# Side-chain swaps in a minibinder for maize gamma-aminobutyrate transaminase POP2

The target is the mitochondrial gamma-aminobutyrate transaminase POP2 of Zea mays.

Target sequence: GVRGPSIDPIPICRERNIVEHVNKIAPRFQEGIKAFLGSPIVGEIRGLGLILGTEFVDNKSPNDPFPAEWGVGSIFGTECEKRGMLIRVAGDNIMLSPPLIMTPNEVEEIISKFGDALKATEERIGELKSRKN

Starting binder sequence: SDLLILHFYRYAQAVEEGPGPPMTKREQRLMFSAMEIVEHFAKGDERKMKRVFRALSDDDKEEVKDILRDFADYSPEVADEVNELLDILNGL

Predicted structure:
Amino acid sequence: GVRGPSIDPIPICRERNIVEHVNKIAPRFQEGIKAFLGSPIVGEIRGLGLILGTEFVDNKSPNDPFPAEWGVGSIFGTECEKRGMLIRVAGDNIMLSPPLIMTPNEVEEIISKFGDALKATEERIGELKSRKN
Amino acid sequence: SDLLILHFYRYAQAVEEGPGPPMTKREQRLMFSAMEIVEHFAKGDERKMKRVFRALSDDDKEEVKDILRDFADYSPEVADEVNELLDILNGL
Repeated sequence: GVRGPSIDPIPICRERNIVEHVNKIAPRFQEGIKAFLGSPIVGEIRGLGLILGTEFVDNKSPNDPFPAEWGVGSIFGTECEKRGMLIRVAGDNIMLSPPLIMTPNEVEEIISKFGDALKATEERIGELKSRKN
Repeated sequence: SDLLILHFYRYAQAVEEGPGPPMTKREQRLMFSAMEIVEHFAKGDERKMKRVFRALSDDDKEEVKDILRDFADYSPEVADEVNELLDILNGL
């Protein structure tokens, strides 16, 4: 809410400003997250605006899912949570939907946290692959 | 309109953050398909909107319509516009 020493009742103008704001920051957000398509464990990054889904697969192939018992999506979710970023996990697919009013600095923070969590997840997958034999 | 797009983003976030189970991969894809259809419709690009919808399987078409019905219920401010979109899709 907007409760403080002054009142700025701009309901319709504020909503249009939010759309303009999203359009301004979304290209950097999408570019930053989609750069992680270079990861060996990311198969697809899809979405529009500030809402992006990520699919984790082996060998960058949708026909090469990780063993379900490894819980790769949950591993990534846990690594995000350690860094203060809550995401939703459905199997090896995750959804990232940050606040529409986030700042450019927060966009950079999310990109950085996503990358750090992804690197940690890649390391865990490497351990899982080597552990068996 | 721009308001339609904004309200869909709010709806999609509410579904994502809601108390129910997380969306499956298929549900996420259908939500993004619905978002794409809404954006094309809001921008007046009916041809692209229809192209996205027509590419969906029959089962996925029905699920996308269900998403849009739920969206209209969530966002009464734009429900008339969403119902106009639904009328168009029901004719396809």

All structures and binding effects described here come from computation rather than measurement.

## Helix 2 at positions 33 and 39

The first mutant carries S33K, at a binder serine that makes no lasting contact with the target. The prediction is essentially unchanged, so the starting design remains the template, the best design so far and the basis for the next swap. Lysine also fails to engage the target, which probably explains the tie.

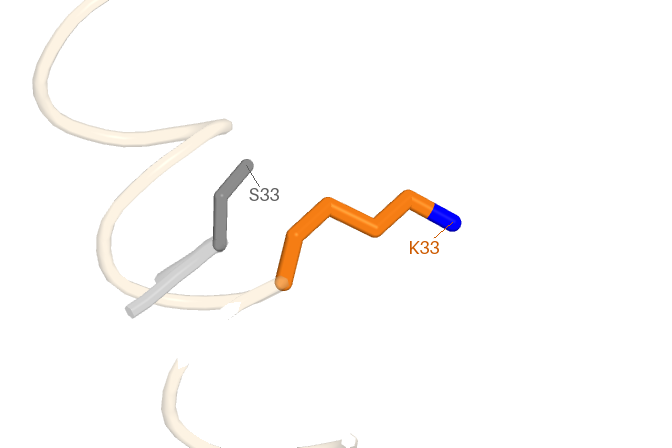
Close-up of S33K, with the old side chain gray and the new one orange; target residues, otherwise blue, are too distant to be drawn. Throughout, dashed lines are the polar contacts of just the one model drawn; a bond that most other predictions lack is treated as absent in the text.

E39D shortens a binder glutamate that only grazes target Leu48. The mutant is level with the template by the score and is set aside. Asp39 rests against that leucine, but an acidic group presumably gains little from a hydrocarbon neighbor.

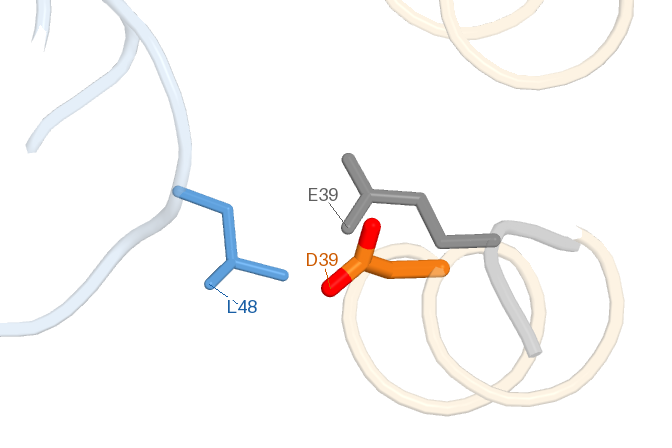
E39D beside target Leu48.

## Both helices along target residues 46 to 51

In helix 1, Y9Q replaces a tyrosine that lies against target Val22 and Leu100. The swap is predicted to boost binding and enters the template. Gln9 touches target Leu48, Ile51 and Leu100 and hydrogen-bonds to the backbone of Leu50, suggesting that a slim amide reaches a polar site the ring does not. Elsewhere, binder His7 gains a hydrogen bond to target Glu15, while binder Lys25 loses its salt bridge to target Glu55.

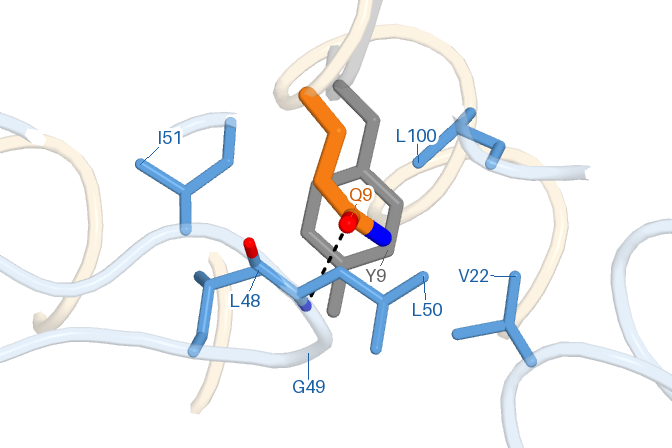
Y9Q among target Val22, Leu48, Leu50, Ile51 and Leu100.

S33D alters the helix 2 serine, which in this template hydrogen-bonds to target Arg46. The mutant comes out far ahead in the prediction and becomes the template. Asp33 forms a salt bridge with the arginine, and binder Phe32 gains a backbone hydrogen bond to it. Since lysine made no difference here in the starting design, the benefit probably depends on negative charge.

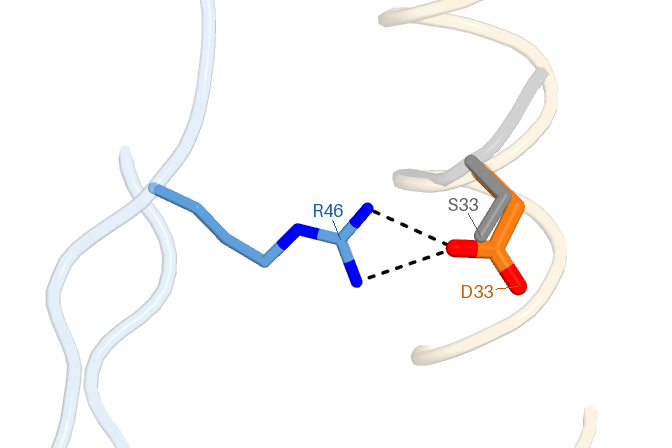
S33D next to target Arg46.

## The target-facing side of helix 1

Binder Gln13 hydrogen-bonds to the backbone of target Ser97 and Pro98, and Q13E turns its amide into a carboxylate. The calculation disfavors this swap, and it is dropped. Glu13 only brushes target Ile51, Ser97, Pro98 and Leu100. Although similar in shape, glutamate cannot donate hydrogen bonds to backbone carbonyls, a likely cause of the loss.

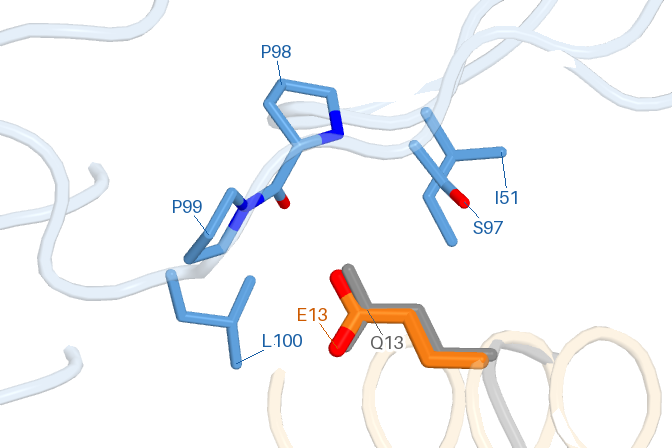
Q13E with target Ile51 and the loop from Ser97 to Leu100.

L6P puts proline in place of a leucine nestled against target Glu15, Ile18 and Val19. The mutant is far inferior by the score and is discarded. Pro6 retains only the valine contact, and binder Asp2 loses its own contact with that valine. Binder Tyr11 and Ala14 now meet target Pro5, suggesting that proline distorts or shifts the helix as well as removing hydrophobic surface.

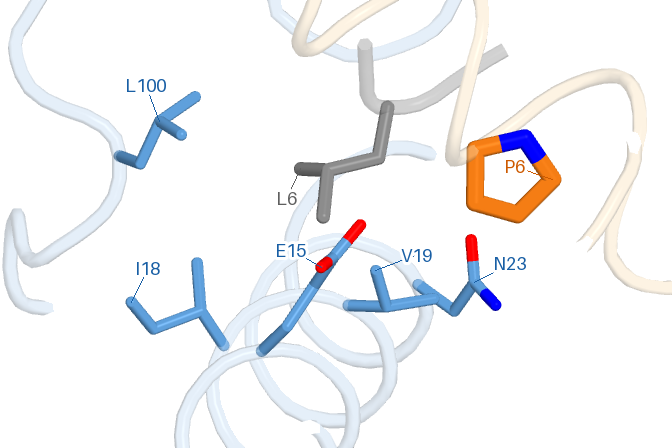
L6P facing target Glu15, Ile18 and Val19.

## Helix 2 and the target strands

K25S trims a binder lysine that leans on target Asn93. The calculation shows no clear preference, and the template stands. Ser25 hydrogen-bonds to the backbone of target Ala90, perhaps trading one modest contact for another.

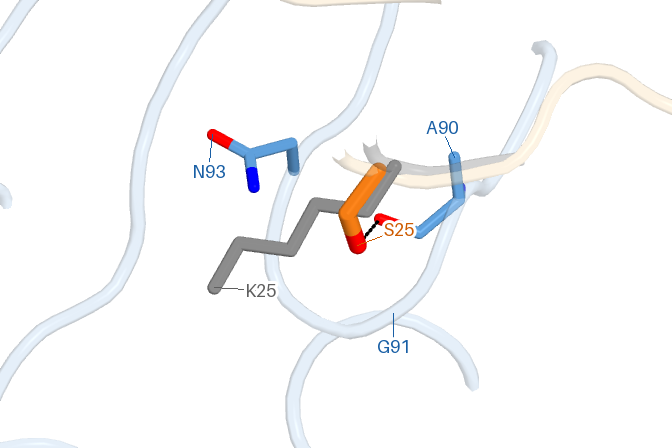
K25S near target Ala90, Gly91 and Asn93.

F32E exchanges a phenylalanine that contacts target Arg46, Gly47, Ile51, Leu52, Gly53 and Met95. It is predicted to diminish binding sharply, so phenylalanine stays. The mutant cannot be placed reliably on the target, leaving its contacts unknown. Glycines leave room for a ring to lie close to the strand backbone, and a carboxylate would plausibly cover this surface poorly while paying to shed its water.

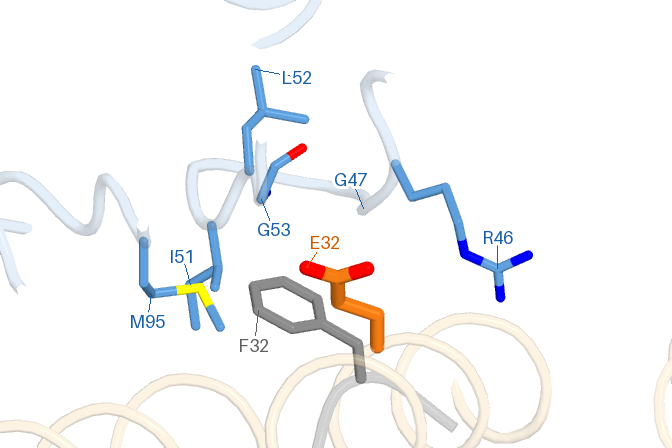
F32E with target Arg46, Gly47, Ile51, Leu52, Gly53 and Met95.

## The N-terminal half of helix 1

F8M changes a binder phenylalanine with no persistent target contact. This mutant outperforms the template in silico and replaces it. Met8 reaches target Leu48, and binder Gln13 gains contacts with target Ile51 and Leu100. The flexible nonpolar chain may fit against Leu48 more easily than a rigid ring, letting the helix settle.

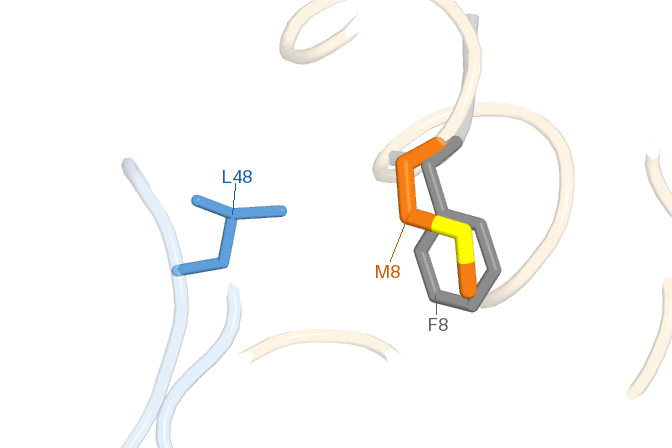
F8M alongside target Leu48.

Binder Leu3 sits against target Glu15, and L3R gives the position a positive charge. Predicted binding hardly moves, and leucine is retained. Arg3 forms a salt bridge with the glutamate, but binder Arg10 loses its own, so one ion pair may simply substitute for another. New contacts near the target's N terminus bring no evident net gain.

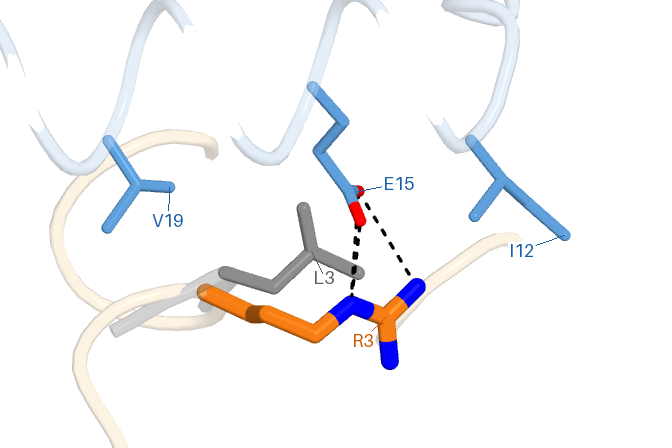
L3R near target Ile12, Glu15 and Val19.

Q9K replaces the glutamine that hydrogen-bonds to the target's Leu50 backbone amid Leu48, Gly49, Ile51 and Leu100. The mutant falls far behind in the prediction, and Gln9 is kept. No trustworthy bound arrangement emerges. Taken with the tyrosine comparison, this suggests that the largely nonpolar site suits a neutral amide better than a bulky ring or a charged amine.

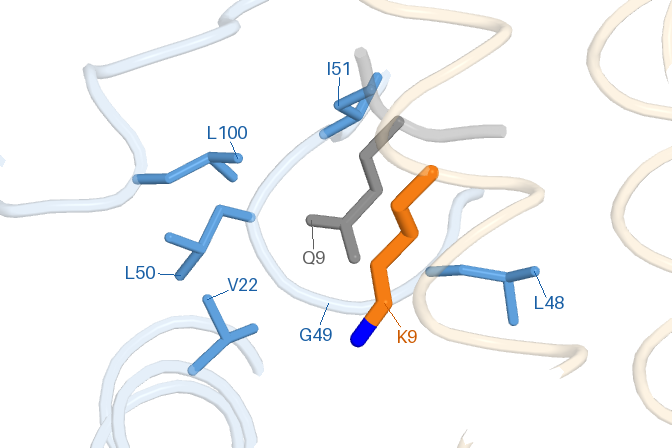
Q9K with target Val22, Leu48 through Ile51, and Leu100.

## Around target Met95 and Leu48

E16M removes the charge from a helix 1 glutamate lying against target Arg88 and Met95. It underperforms in silico and is not adopted. Met16 keeps both neighbors, adds target Ser97 and makes a backbone hydrogen bond to the arginine. These contacts do not explain the decline, though losing negative charge near an arginine may contribute.

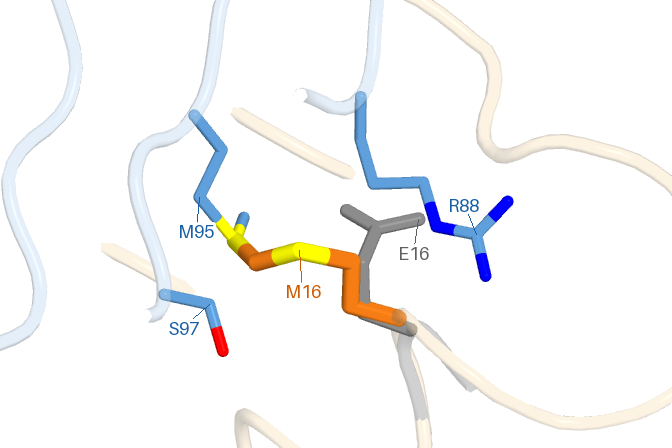
E16M beside target Arg88, Met95 and Ser97.

E39G deletes the side chain of a helix 2 glutamate that now rests on target Leu48. The result is a tie by the score, leaving the template as it is. Gly39 scarcely reaches the leucine, and the backbone hydrogen bond to target Arg46 passes from binder Phe32 to Arg29. With aspartate also neutral, position 39 appears to contribute little.

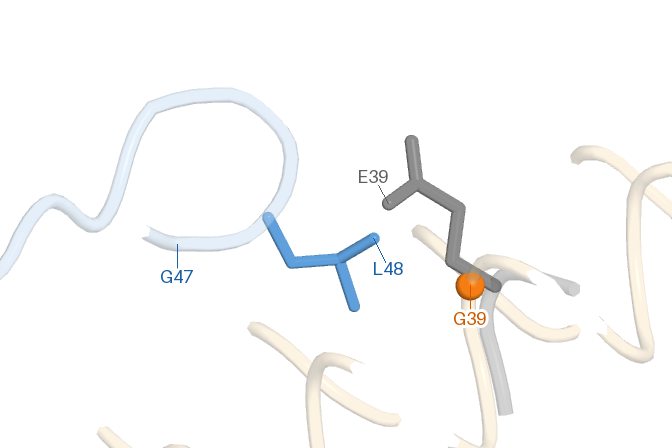
E39G near target Gly47 and Leu48.

A12L enlarges a helix 1 alanine in marginal contact with target Met95. The swap is disfavored by the calculation and left out. Leu12 meets target Ile51 and Met95, but binder Ile5 and Met8 lose target Leu48, and binder Gln13 loses target Leu100. The added bulk may prop the helix away from those partners.

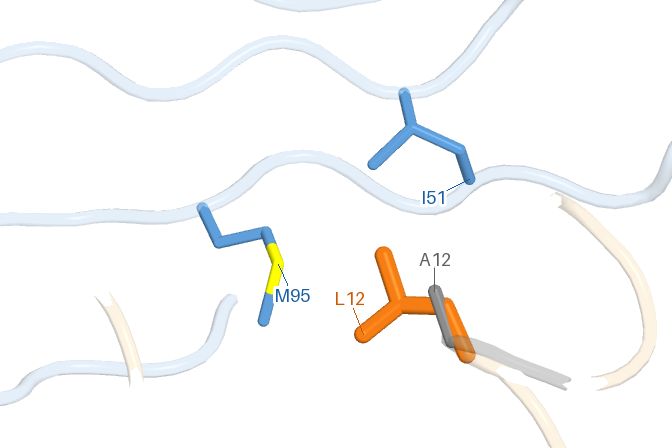
A12L opposite target Ile51 and Met95.

A12M places an unbranched chain at the same alanine beside target Met95. This mutant is inferior by the score, so alanine remains. Met12 makes fuller contact with that methionine, and binder Met35 gains target Gly47. The contacts offer no clear cause, but both swaps at position 12 are consistent with limited room.

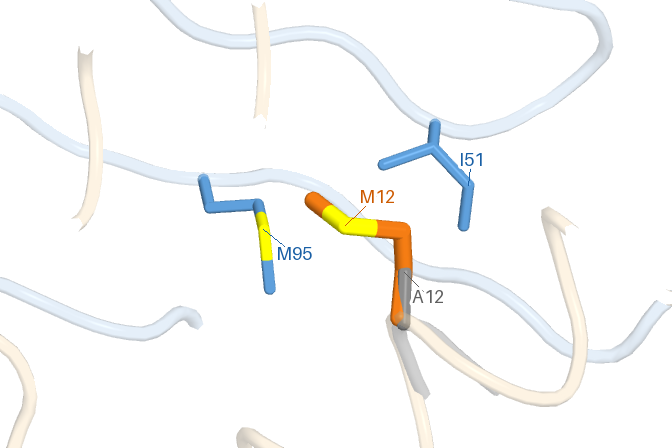
A12M with target Ile51 and Met95.

## Around target Glu15

E77Q neutralizes a binder loop glutamate that lies near the like-charged target Glu15. The mutant performs about as well as the template in silico and is not carried forward. Gln77 hydrogen-bonds to target Glu15 and touches Pro9, while binder Glu16 gains a hydrogen bond to target Ser97. Water may screen the original repulsion enough that relieving it matters little.

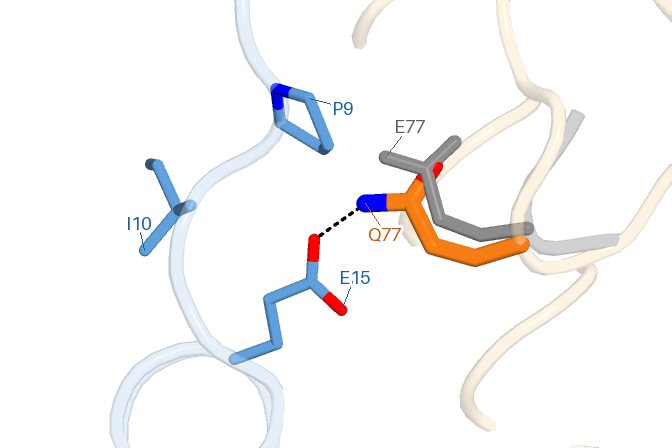
E77Q near target Pro9, Ile10 and Glu15.

R10E reverses the charge of the helix 1 arginine that forms a salt bridge with target Glu15. It comes out even in the prediction, and the template is unchanged. Glu10 sits near that acidic residue and contacts target Leu100. As with L3R and E77Q, charge pairing here seems to carry little weight.

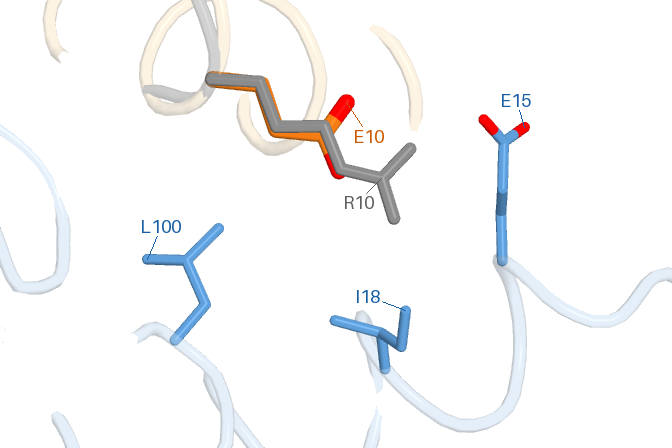
R10E among target Glu15, Ile18 and Leu100.

## The interface as a whole

The best design overall combines F8M, Y9Q and S33D. It is far superior to the starting binder by the score, and its interface is modelled with confidence.

Final binder sequence: SDLLILHMQRYAQAVEEGPGPPMTKREQRLMFDAMEIVEHFAKGDERKMKRVFRALSDDDKEEVKDILRDFADYSPEVADEVNELLDILNGL

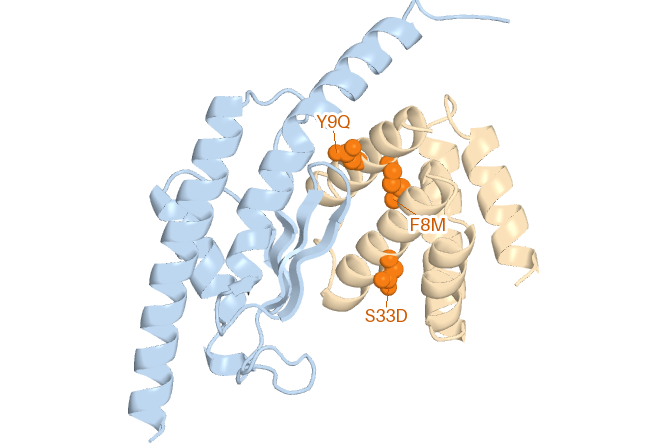
The final complex, with the target pale blue, the binder pale orange and side chains that differ from the start as orange spheres.

The predictions favor a binder that covers the target's nonpolar surface while supplying well-placed polar groups. On helix 1, this means leucine at position 6 against target Ile18 and Val19, and flexible methionine at position 8 against target Leu48. Neutral glutamines are preferred at positions 9 and 13, where they hydrogen-bond to the target backbone at Leu50 and Pro98. On helix 2, the calculation favors phenylalanine at position 32 over the target strands, and aspartate at position 33 opposite target Arg46. Binder position 12 does best kept small, and position 16 fares better with glutamate than methionine.

The changes predicted to cost most are proline at binder position 6, lysine at 9 and glutamate at 32, followed by glutamate at 13, added bulk at 12 and methionine at 16. The swaps tried at positions 3, 10, 25, 39 and 77 make little difference, so the predictions give little reason to optimize charge around target Glu15, whereas they strongly favor an acidic partner at position 33 for target Arg46.